A tryptophan, set in a helix rich in small alanine and valine side chains, is the most distinctive residue of this site on a VRR-NUC domain-containing protein from a Limisphaerales bacterium. A strand and a loop nearby offer backbone groups for hydrogen bonding. Every structure and outcome described here is a computational prediction, and none has been measured.

Target sequence: MPRFSQADYIAYLARRKASEHVQGKADDDEAGIHEAIISECRRLGLYYVHNRMDKPSTATVGAPDFIIALPHGKTLWIEAKSRQGKLRTEQAAAAVWLAKLGHNFRIVRSMAEAIRCINDAIETAETENGDEKHSGKQQGVL

Starting minibinder, 91 residues: QRYDLANLSEEEKRRIAREAAEALAEFARRHGIILNDQLIEAFVENADEFLNEDFPYYFMLMGEVSDEDYEDFVDIMRSIFRAHGVDVLDR

Structure prediction before any mutation:
């Protein structure tokens, strides 16, 4: 049985992107969630990238709607979904890839959840920064 | 590998998908990867695609997986399916 590699995953994404024509429009619930995310990032002074789904893009297939820079060099990746929206397979694959690389990926389904998610992610980034300093013990340094 | 899902209700497929997603999350945890609850629910919501096509690609996301680790996970998946009366379509 051959091993699977990150190169195989990159090839899979490239084949998926080449074979898909994805220009879905966001429904009204998602648009409101996007606006809430933008508004909260601006209120908190956070840099963000917003992947437009209604325009052609060179972004990797399945890329989340938002990439948000958090304090301490941390990053929050958000996919906004309506209450009935399903995460597409390519979005789920991107999310697992992000988790493998240690990134924080979240799905939000309301304006209130989006706001809470961003603020909770900042608190998590603070906690992880402190834990990394404490858990970075030296083994065999002598 | 593909599994014969044709005779399963949507509810049964979701139950199998949850067991499979939890097994994947445990495997990921052993490799230092945390799959959050929202992602687990997404696998369950996409049960047909998750169970039939996507788990090999999710192994690619764990990094370079040894042949033994891959075979162990395939055995776990087969056991989950057999517990629900589902067998493998490939020979």

At the outset, binder Leu39 and Phe43 in helix 2 and Leu61 in helix 3 gather around target Val96, with Leu61 also reaching Trp97. Binder Asn36, Gln38 and Asn46 hydrogen-bond to the backbone of target Phe105, Ile107 and Leu87, respectively. Helices 3 and 4 also meet the target's N-terminal region. This design is the current lead until a variant outranks it.

## Variant 1: positions 57 and 61

The variant p.Tyr57Ile + p.Leu61Phe ranks far worse than the starting design. In helix 3, binder Tyr57 rests against target Tyr12, while Leu61 fits among target Tyr9, Ala93, Val96 and Trp97. The variant cannot be placed reliably. A rigid phenyl ring may crowd the leucine's space, or isoleucine may substitute poorly for an aromatic ring.

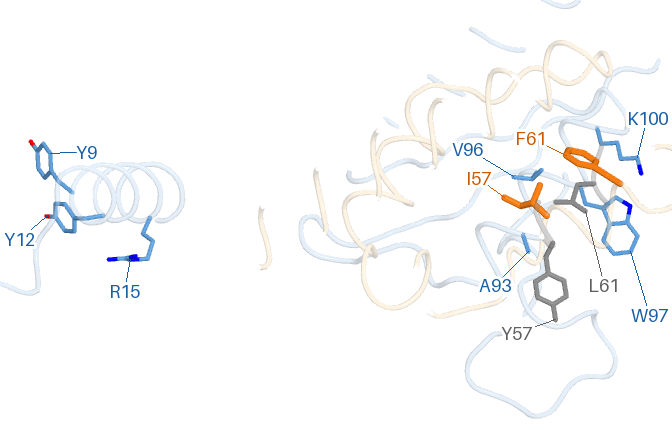
The replacements p.Tyr57Ile + p.Leu61Phe near target Tyr9, Tyr12, Val96 and Trp97, with old side chains gray, new ones orange and target residues blue. Throughout, dashed lines are the polar contacts of just the one model drawn; the text follows the consensus of the predictions, so the two can differ.

## Variant 2: positions 36 and 42

Combining p.Asn36Tyr + p.Ala42Phe is predicted to weaken binding greatly. The current lead uses loop residue Asn36 to bond with the backbone of target Phe105, and Ala42 to sit against target Leu87. No dependable binding arrangement emerges with the two aromatic rings, which plausibly need more room than these close approaches allow.

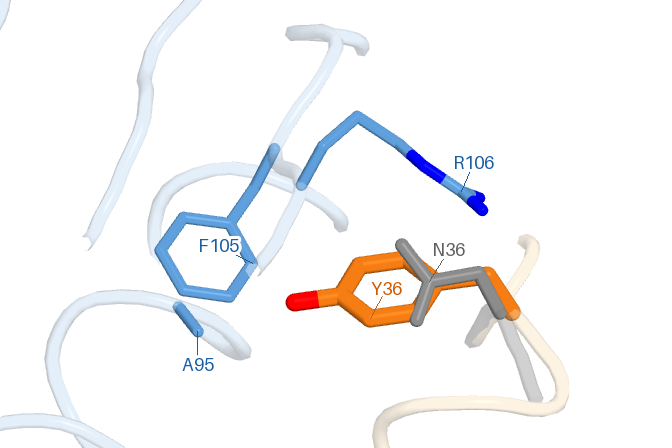
The replacement p.Asn36Tyr, overlaid on the lead's pose, with target Ala95, Phe105 and Arg106.

## Variant 3: positions 67 and 70

With p.Asp67Ala + p.Tyr70Val, the design is a poorer predicted binder. In helix 4, Asp67 only grazes target Met1 and Arg3, whereas Tyr70 lies against target Met1 and Phe4. Valine may be too short to preserve that packing, although the variant's placement is too uncertain to confirm this.

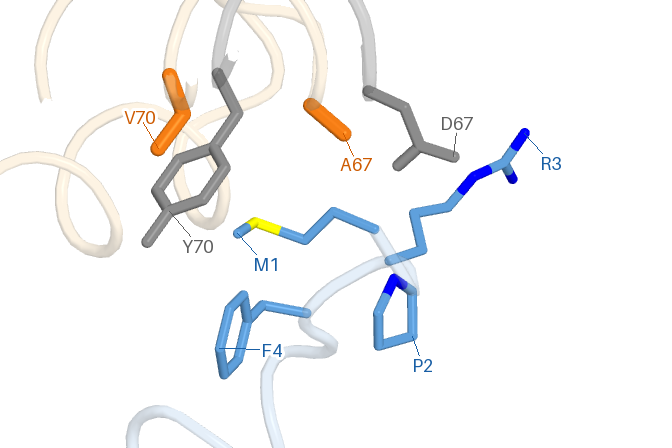
The replacements p.Asp67Ala + p.Tyr70Val beside target Met1, Arg3 and Phe4.

## Variant 4: positions 54 and 57

By the model, p.Asp54Pro + p.Tyr57Leu is far less likely to bind. Binder Asp54 has only marginal contact with target Tyr12 and Thr89, but proline lacks an amide hydrogen and could disturb helix 3. Leucine also removes the ring that meets target Tyr12. Without a trustworthy complex, either explanation remains possible.

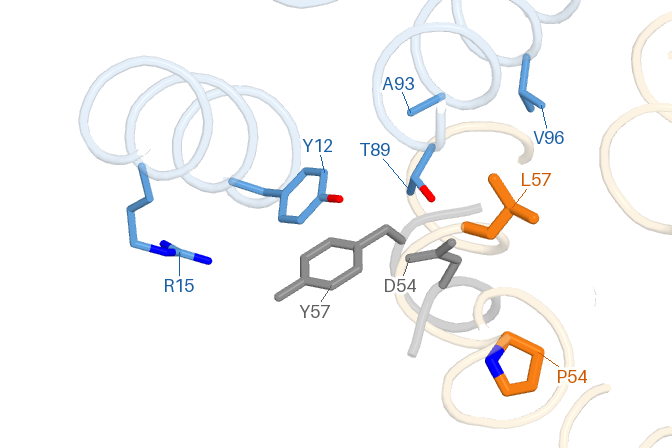
The replacements p.Asp54Pro + p.Tyr57Leu, superimposed on the lead, near target Tyr12, Thr89 and Ala93.

## Variant 5: positions 56 and 67

The pair p.Pro56His + p.Asp67Glu ranks better and becomes the current lead. His56 gives up the proline's packing against target Phe4 without finding a steady partner, and Glu67 merely brushes target Met1. Elsewhere, binder Tyr57 picks up target Phe4 and binder Tyr58 picks up target Ala92, while binder Glu49 loses its hydrogen bond to target Thr89. The benefit may be indirect, perhaps from helix 3 settling differently without proline.

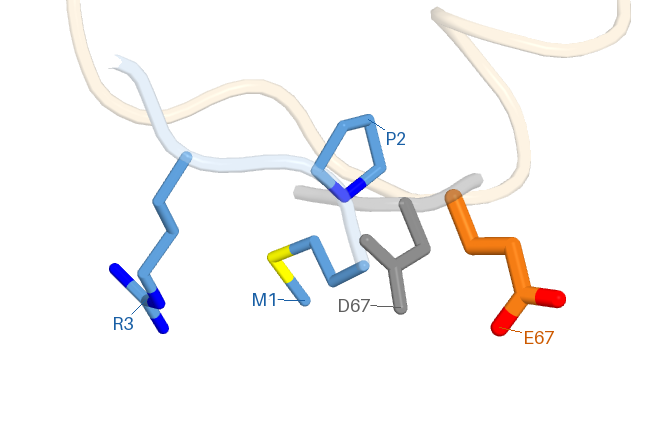
The replacement p.Asp67Glu beside target Met1, Pro2 and Arg3.

## Variant 6: positions 38 and 64

Introducing p.Gln38Ser + p.Glu64Asp is predicted to weaken binding. In the current lead, Gln38 both packs and hydrogen-bonds with target Arg106 and Ile107, and loop residue Glu64 forms a salt bridge with target Arg3. Both replacements shorten a polar side chain, but the model offers no reliable structure to show whether lost reach matters at either.

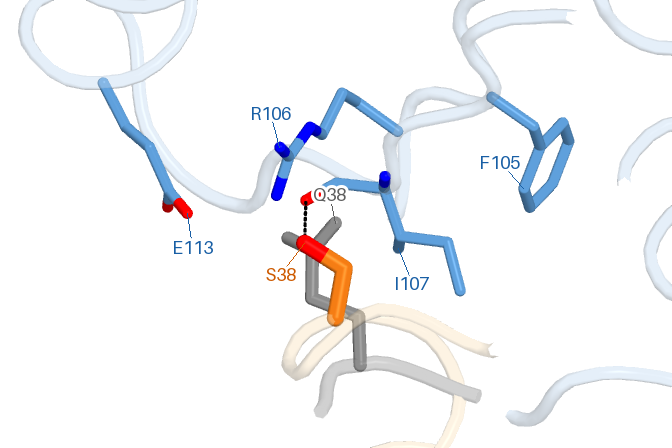
The replacement p.Gln38Ser with target Phe105, Arg106, Ile107 and Glu113.

## Variant 7: positions 38 and 54

The variant p.Gln38Ser + p.Asp54Leu is a far better predicted binder and takes over as the current lead. Ser38 retains the packing against target Arg106 and the bond to the Ile107 backbone. Leu54 has no steady partner, surrendering the aspartate's hydrogen bond to target Tyr12 and salt bridge to Arg16.

The binder shifts: its Asn36, Tyr57 and Met60 gain packing against target Arg106, Val96 and Ala93, respectively, while some contacts with target Phe4, Lys86 and Ala99 lapse. Releasing the N-terminal links may let helix 3 settle on the tryptophan-bearing helix. Since Ser38 also appears in variant 6, its companion replacement seems to matter, though neither is tested alone.

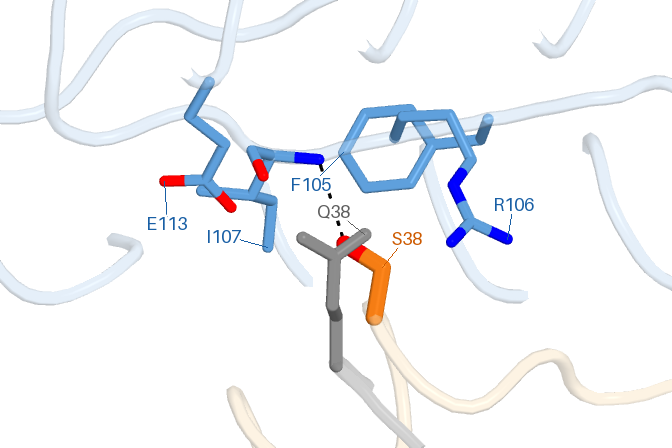
The replacement p.Gln38Ser alongside target Phe105, Arg106 and Ile107.

## Variant 8: positions 33 and 35

Predicted binding weakens sharply with p.Ile33Asp + p.Leu35Ala. In this binder loop, Ile33 leans on target Lys100 and Leu35 skims target Ala99. Aspartate might seem a natural partner for lysine, yet no convincing complex results. The loop may need hydrophobic bulk, either against the lysine's aliphatic stem or for its own shape.

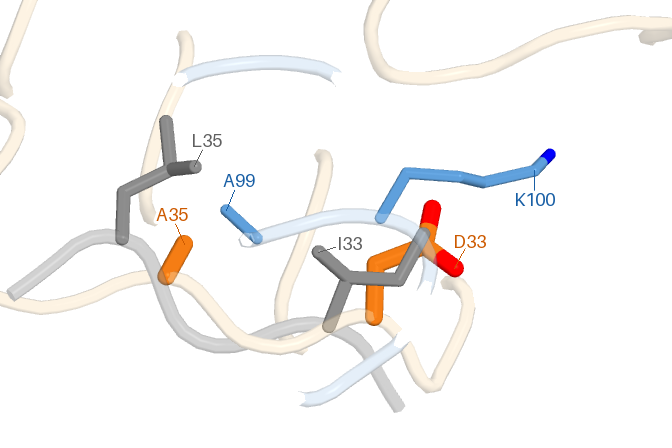
The replacements p.Ile33Asp + p.Leu35Ala, overlaid on the lead, near target Ala99 and Lys100.

## Variant 9: positions 53 and 61

The combination p.Glu53Lys + p.Leu61Met ranks worse than the current lead. Binder position 53 stays at the fringe of target Thr89 with either charge. Met61 preserves the contact with target Val96 and a backbone hydrogen bond with Lys100, but no longer packs against that lysine. The binder moves, bringing its Glu26 and Phe27 onto target Phe4, which suggests that branched leucine may seat it better than flexible methionine.

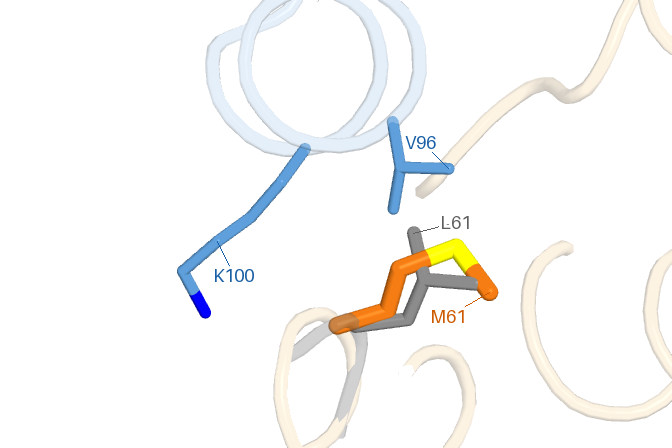
The replacement p.Leu61Met with target Val96 and Lys100, the earlier binder superimposed on the new pose.

## Variant 10: positions 34 and 46

A much poorer predicted binder results from p.Ile34Asn + p.Asn46Phe. Binder Ile34 hardly reaches target Ala99, but Asn46 lies against target Lys86 and bonds to the Leu87 backbone. A phenyl ring cannot supply that bond, which may help explain why the model cannot position the variant securely.

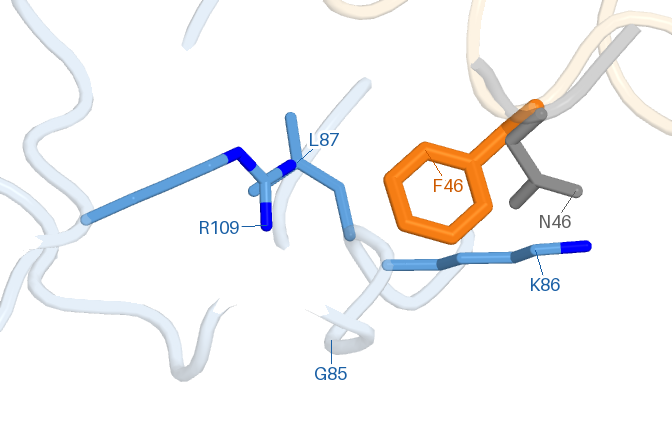
The replacement p.Asn46Phe, laid over the lead's pose, near target Lys86, Leu87 and Arg109.

## Variant 11: positions 36 and 57

The model rates p.Asn36Phe + p.Tyr57Arg far less likely to bind. The first replacement removes the amide that bonds to the backbone of target Phe105, and the second puts a charge where tyrosine covers target Val96. The new contacts are uncertain, but as in variant 2, an aromatic ring at position 36 accompanies a large setback.

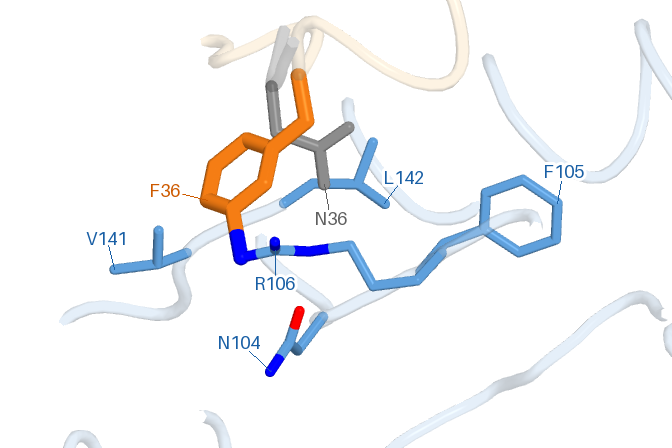
The replacement p.Asn36Phe near target Asn104, Phe105 and Arg106.

## Variant 12: positions 39 and 62

With p.Leu39Val + p.Met62Ser, the design ranks far worse. Binder Leu39 packs against target Ala95, whereas valine only skims Ala95, Val96, Ala99 and Phe105. Ser62 loses the methionine's faint contact with target Lys100. The binder shifts, adding packing at its Ser38 but losing that between its Asn46 and target Lys86. Valine probably underfills the space between the target's helix and strand.

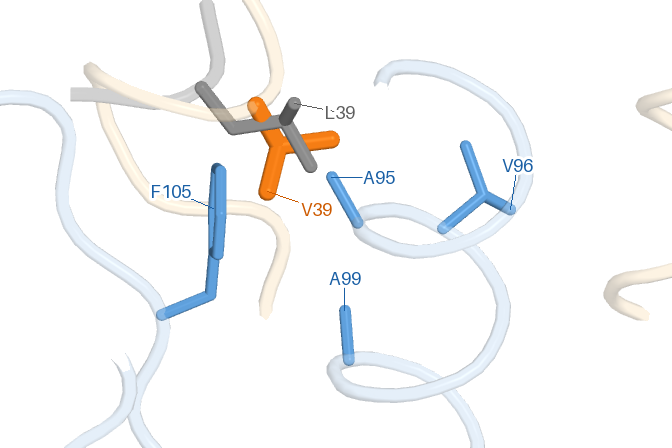
The replacement p.Leu39Val among target Ala95, Val96, Ala99 and Phe105.

## Variant 13: positions 37 and 39

The pair p.Asp37Asn + p.Leu39Val is predicted to weaken binding substantially. Neutral Asn37 loses the salt bridge to target Arg106, and Val39 again makes only glancing contacts. As the binder moves, its Ala42 leaves target Leu87 and its Met60 leaves target Ala93. Two large setbacks now share Val39, which implicates it without isolating it.

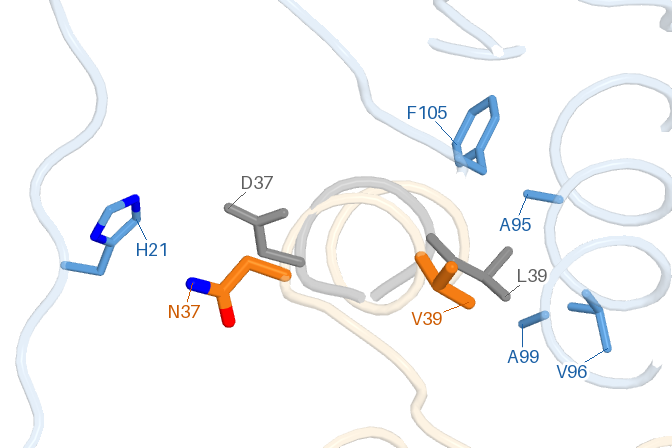
The replacements p.Asp37Asn + p.Leu39Val near target Ala95, Val96 and Phe105, the earlier binder overlaid on the new pose.

## Variant 14: positions 38 and 45

The variant p.Ser38Glu + p.Glu45Gln ranks about level with the current lead, which is retained. In a shifted complex, Glu38 forms a salt bridge with target Arg106 and packs against Ile107, but lacks the serine's backbone bond. Gln45 turns a slight contact with target Lys86 into packing, and bonds to target Arg109 and the Gln84 backbone. These gains may be offset by losses, including the packing of binder Asn36 against target Arg106.

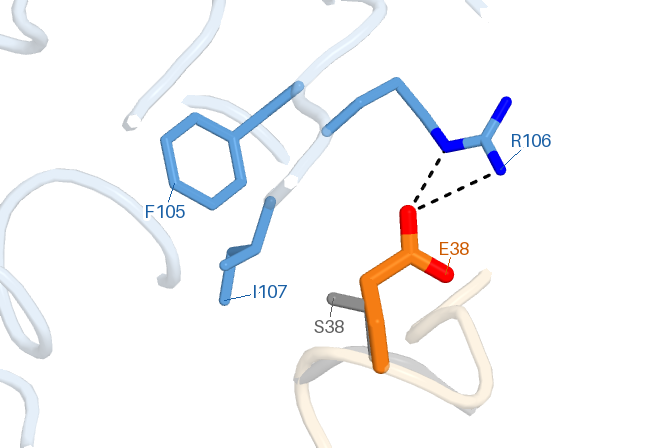
The replacement p.Ser38Glu with target Phe105, Arg106 and Ile107, the earlier binder aligned to the new pose.

## Variant 15: positions 38 and 60

Carrying p.Ser38Ala + p.Met60Glu makes the design a far poorer predicted binder, with no well-defined placement. Alanine lacks the hydroxyl available for bonding to the backbone of target Ile107. Binder Met60 covers target Ala93, Val96 and Trp97, a nonpolar patch where burying a carboxylate would probably be costly.

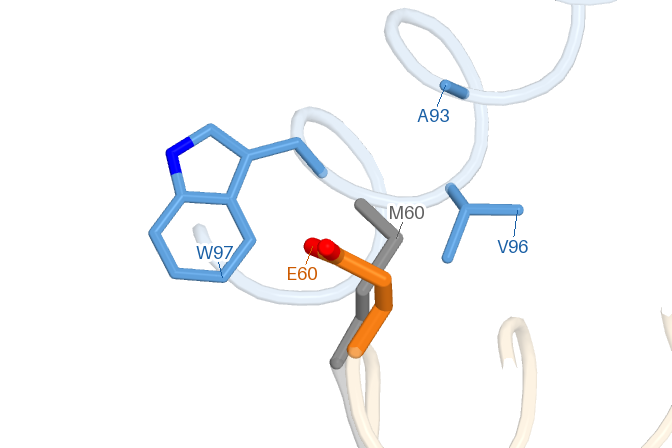
The replacement p.Met60Glu, superimposed on the lead, facing target Ala93, Val96 and Trp97.

## Variant 16: positions 39 and 60

By the model, binding becomes much less likely with p.Leu39Trp + p.Met60Val. Both binder positions stay hydrophobic, yet the complex is left unresolved. Shape is a plausible cause: tryptophan may be too large against target Ala95, and valine too short to span target Ala93, Val96 and Trp97.

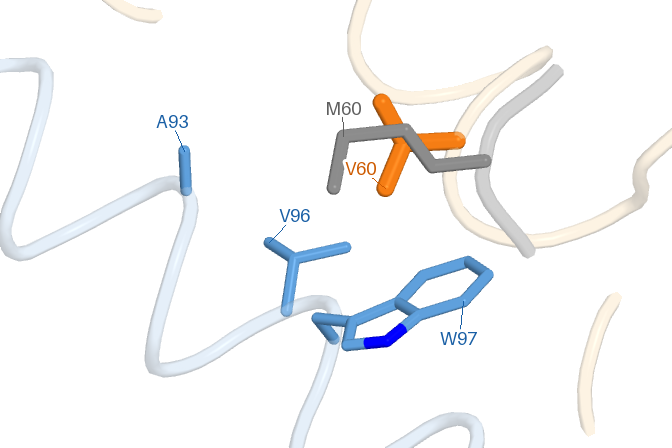
The replacement p.Met60Val, placed in the lead's pose, beside target Ala93, Val96 and Trp97.

## Variant 17: positions 33 and 49

The replacements p.Ile33Arg + p.Glu49Arg together rank far worse. In the current lead, Ile33 meets target Lys100, and Glu49 lightly touches target Thr89 and Ala92. The arginines may be repelled by a site already bordered by Lys86, Arg88 and Lys100, although their own positions cannot be established.

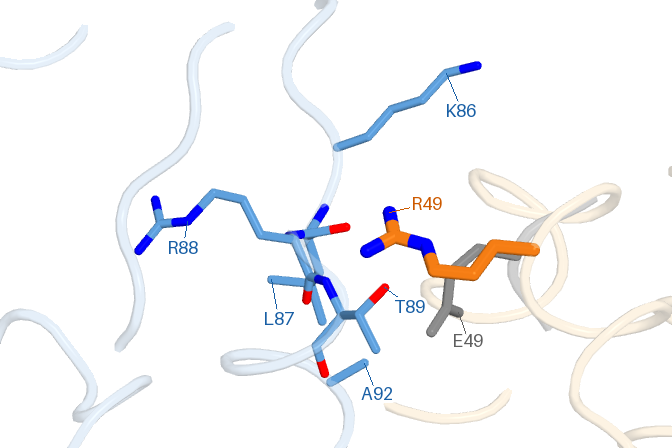
The replacement p.Glu49Arg, overlaid on the lead, near target Lys86, Arg88, Thr89 and Ala92.

## Variant 18: positions 37 and 43

Combining p.Asp37Leu + p.Phe43Leu is predicted to weaken binding severely, and yields no credible arrangement. Leu37 cannot form the aspartate's salt bridge with target Arg106, and Leu43 offers less surface than the ring that covers target Val96. As in variant 13, removing the charge at position 37 coincides with shrinking a hydrophobic contact, so their effects cannot be separated.

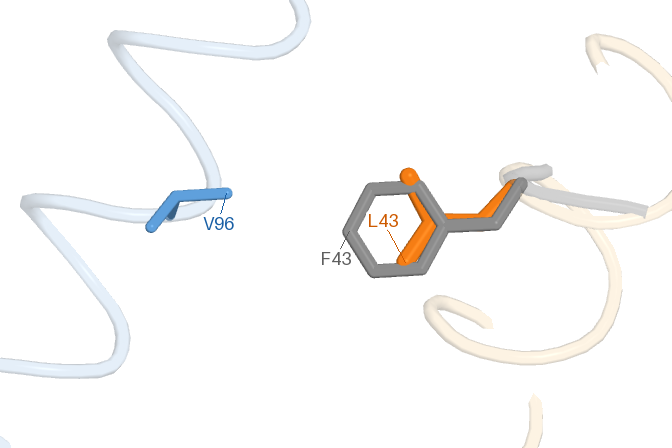
The replacement p.Phe43Leu, superimposed on the lead, next to target Val96.

## The resulting design and what the site favors

The best design overall is variant 7, which carries p.Gln38Ser + p.Asp54Leu + p.Pro56His + p.Asp67Glu relative to the start. It ranks far better than the starting design, and its interface is predicted with confidence.

Final sequence: QRYDLANLSEEEKRRIAREAAEALAEFARRHGIILNDSLIEAFVENADEFLNELFHYYFMLMGEVSEEDYEDFVDIMRSIFRAHGVDVLDR

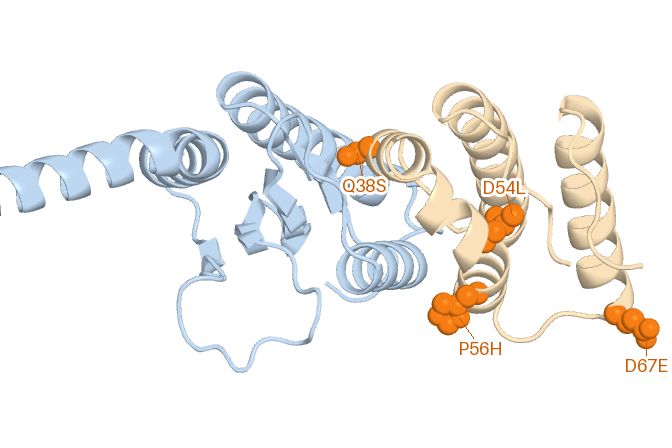
The whole final complex, with the target pale blue, the binder pale orange and side chains that differ from the start as orange spheres.

The predictions favor a closely fitted hydrophobic center on the target's tryptophan-bearing helix. Binder Leu39 meets target Ala95, and binder Phe43, Tyr57, Met60 and Leu61 surround target Val96, with the long methionine extending to Ala93 and Trp97. At the edges, a small binder Ala42 sits against target Leu87 and an aliphatic binder Ile33 against target Lys100.

Around this center, they favor compact polar side chains. Binder Asn36, Ser38 and Asn46 bond to the target backbone, and acidic binder Asp37 pairs with target Arg106. Position 38 shows some latitude, accepting glutamate alongside Gln45, while positions 54 and 56 need no steady target contact.

Because the replacements come in pairs, rules for single positions remain inferences. Within that limit, the predictions argue against aromatic rings in place of the bonding asparagines, new charges at binder positions 33, 57 or 60, loss of the acid at 37, proline in helix 3, and hydrophobic replacements that overfill or underfill the center.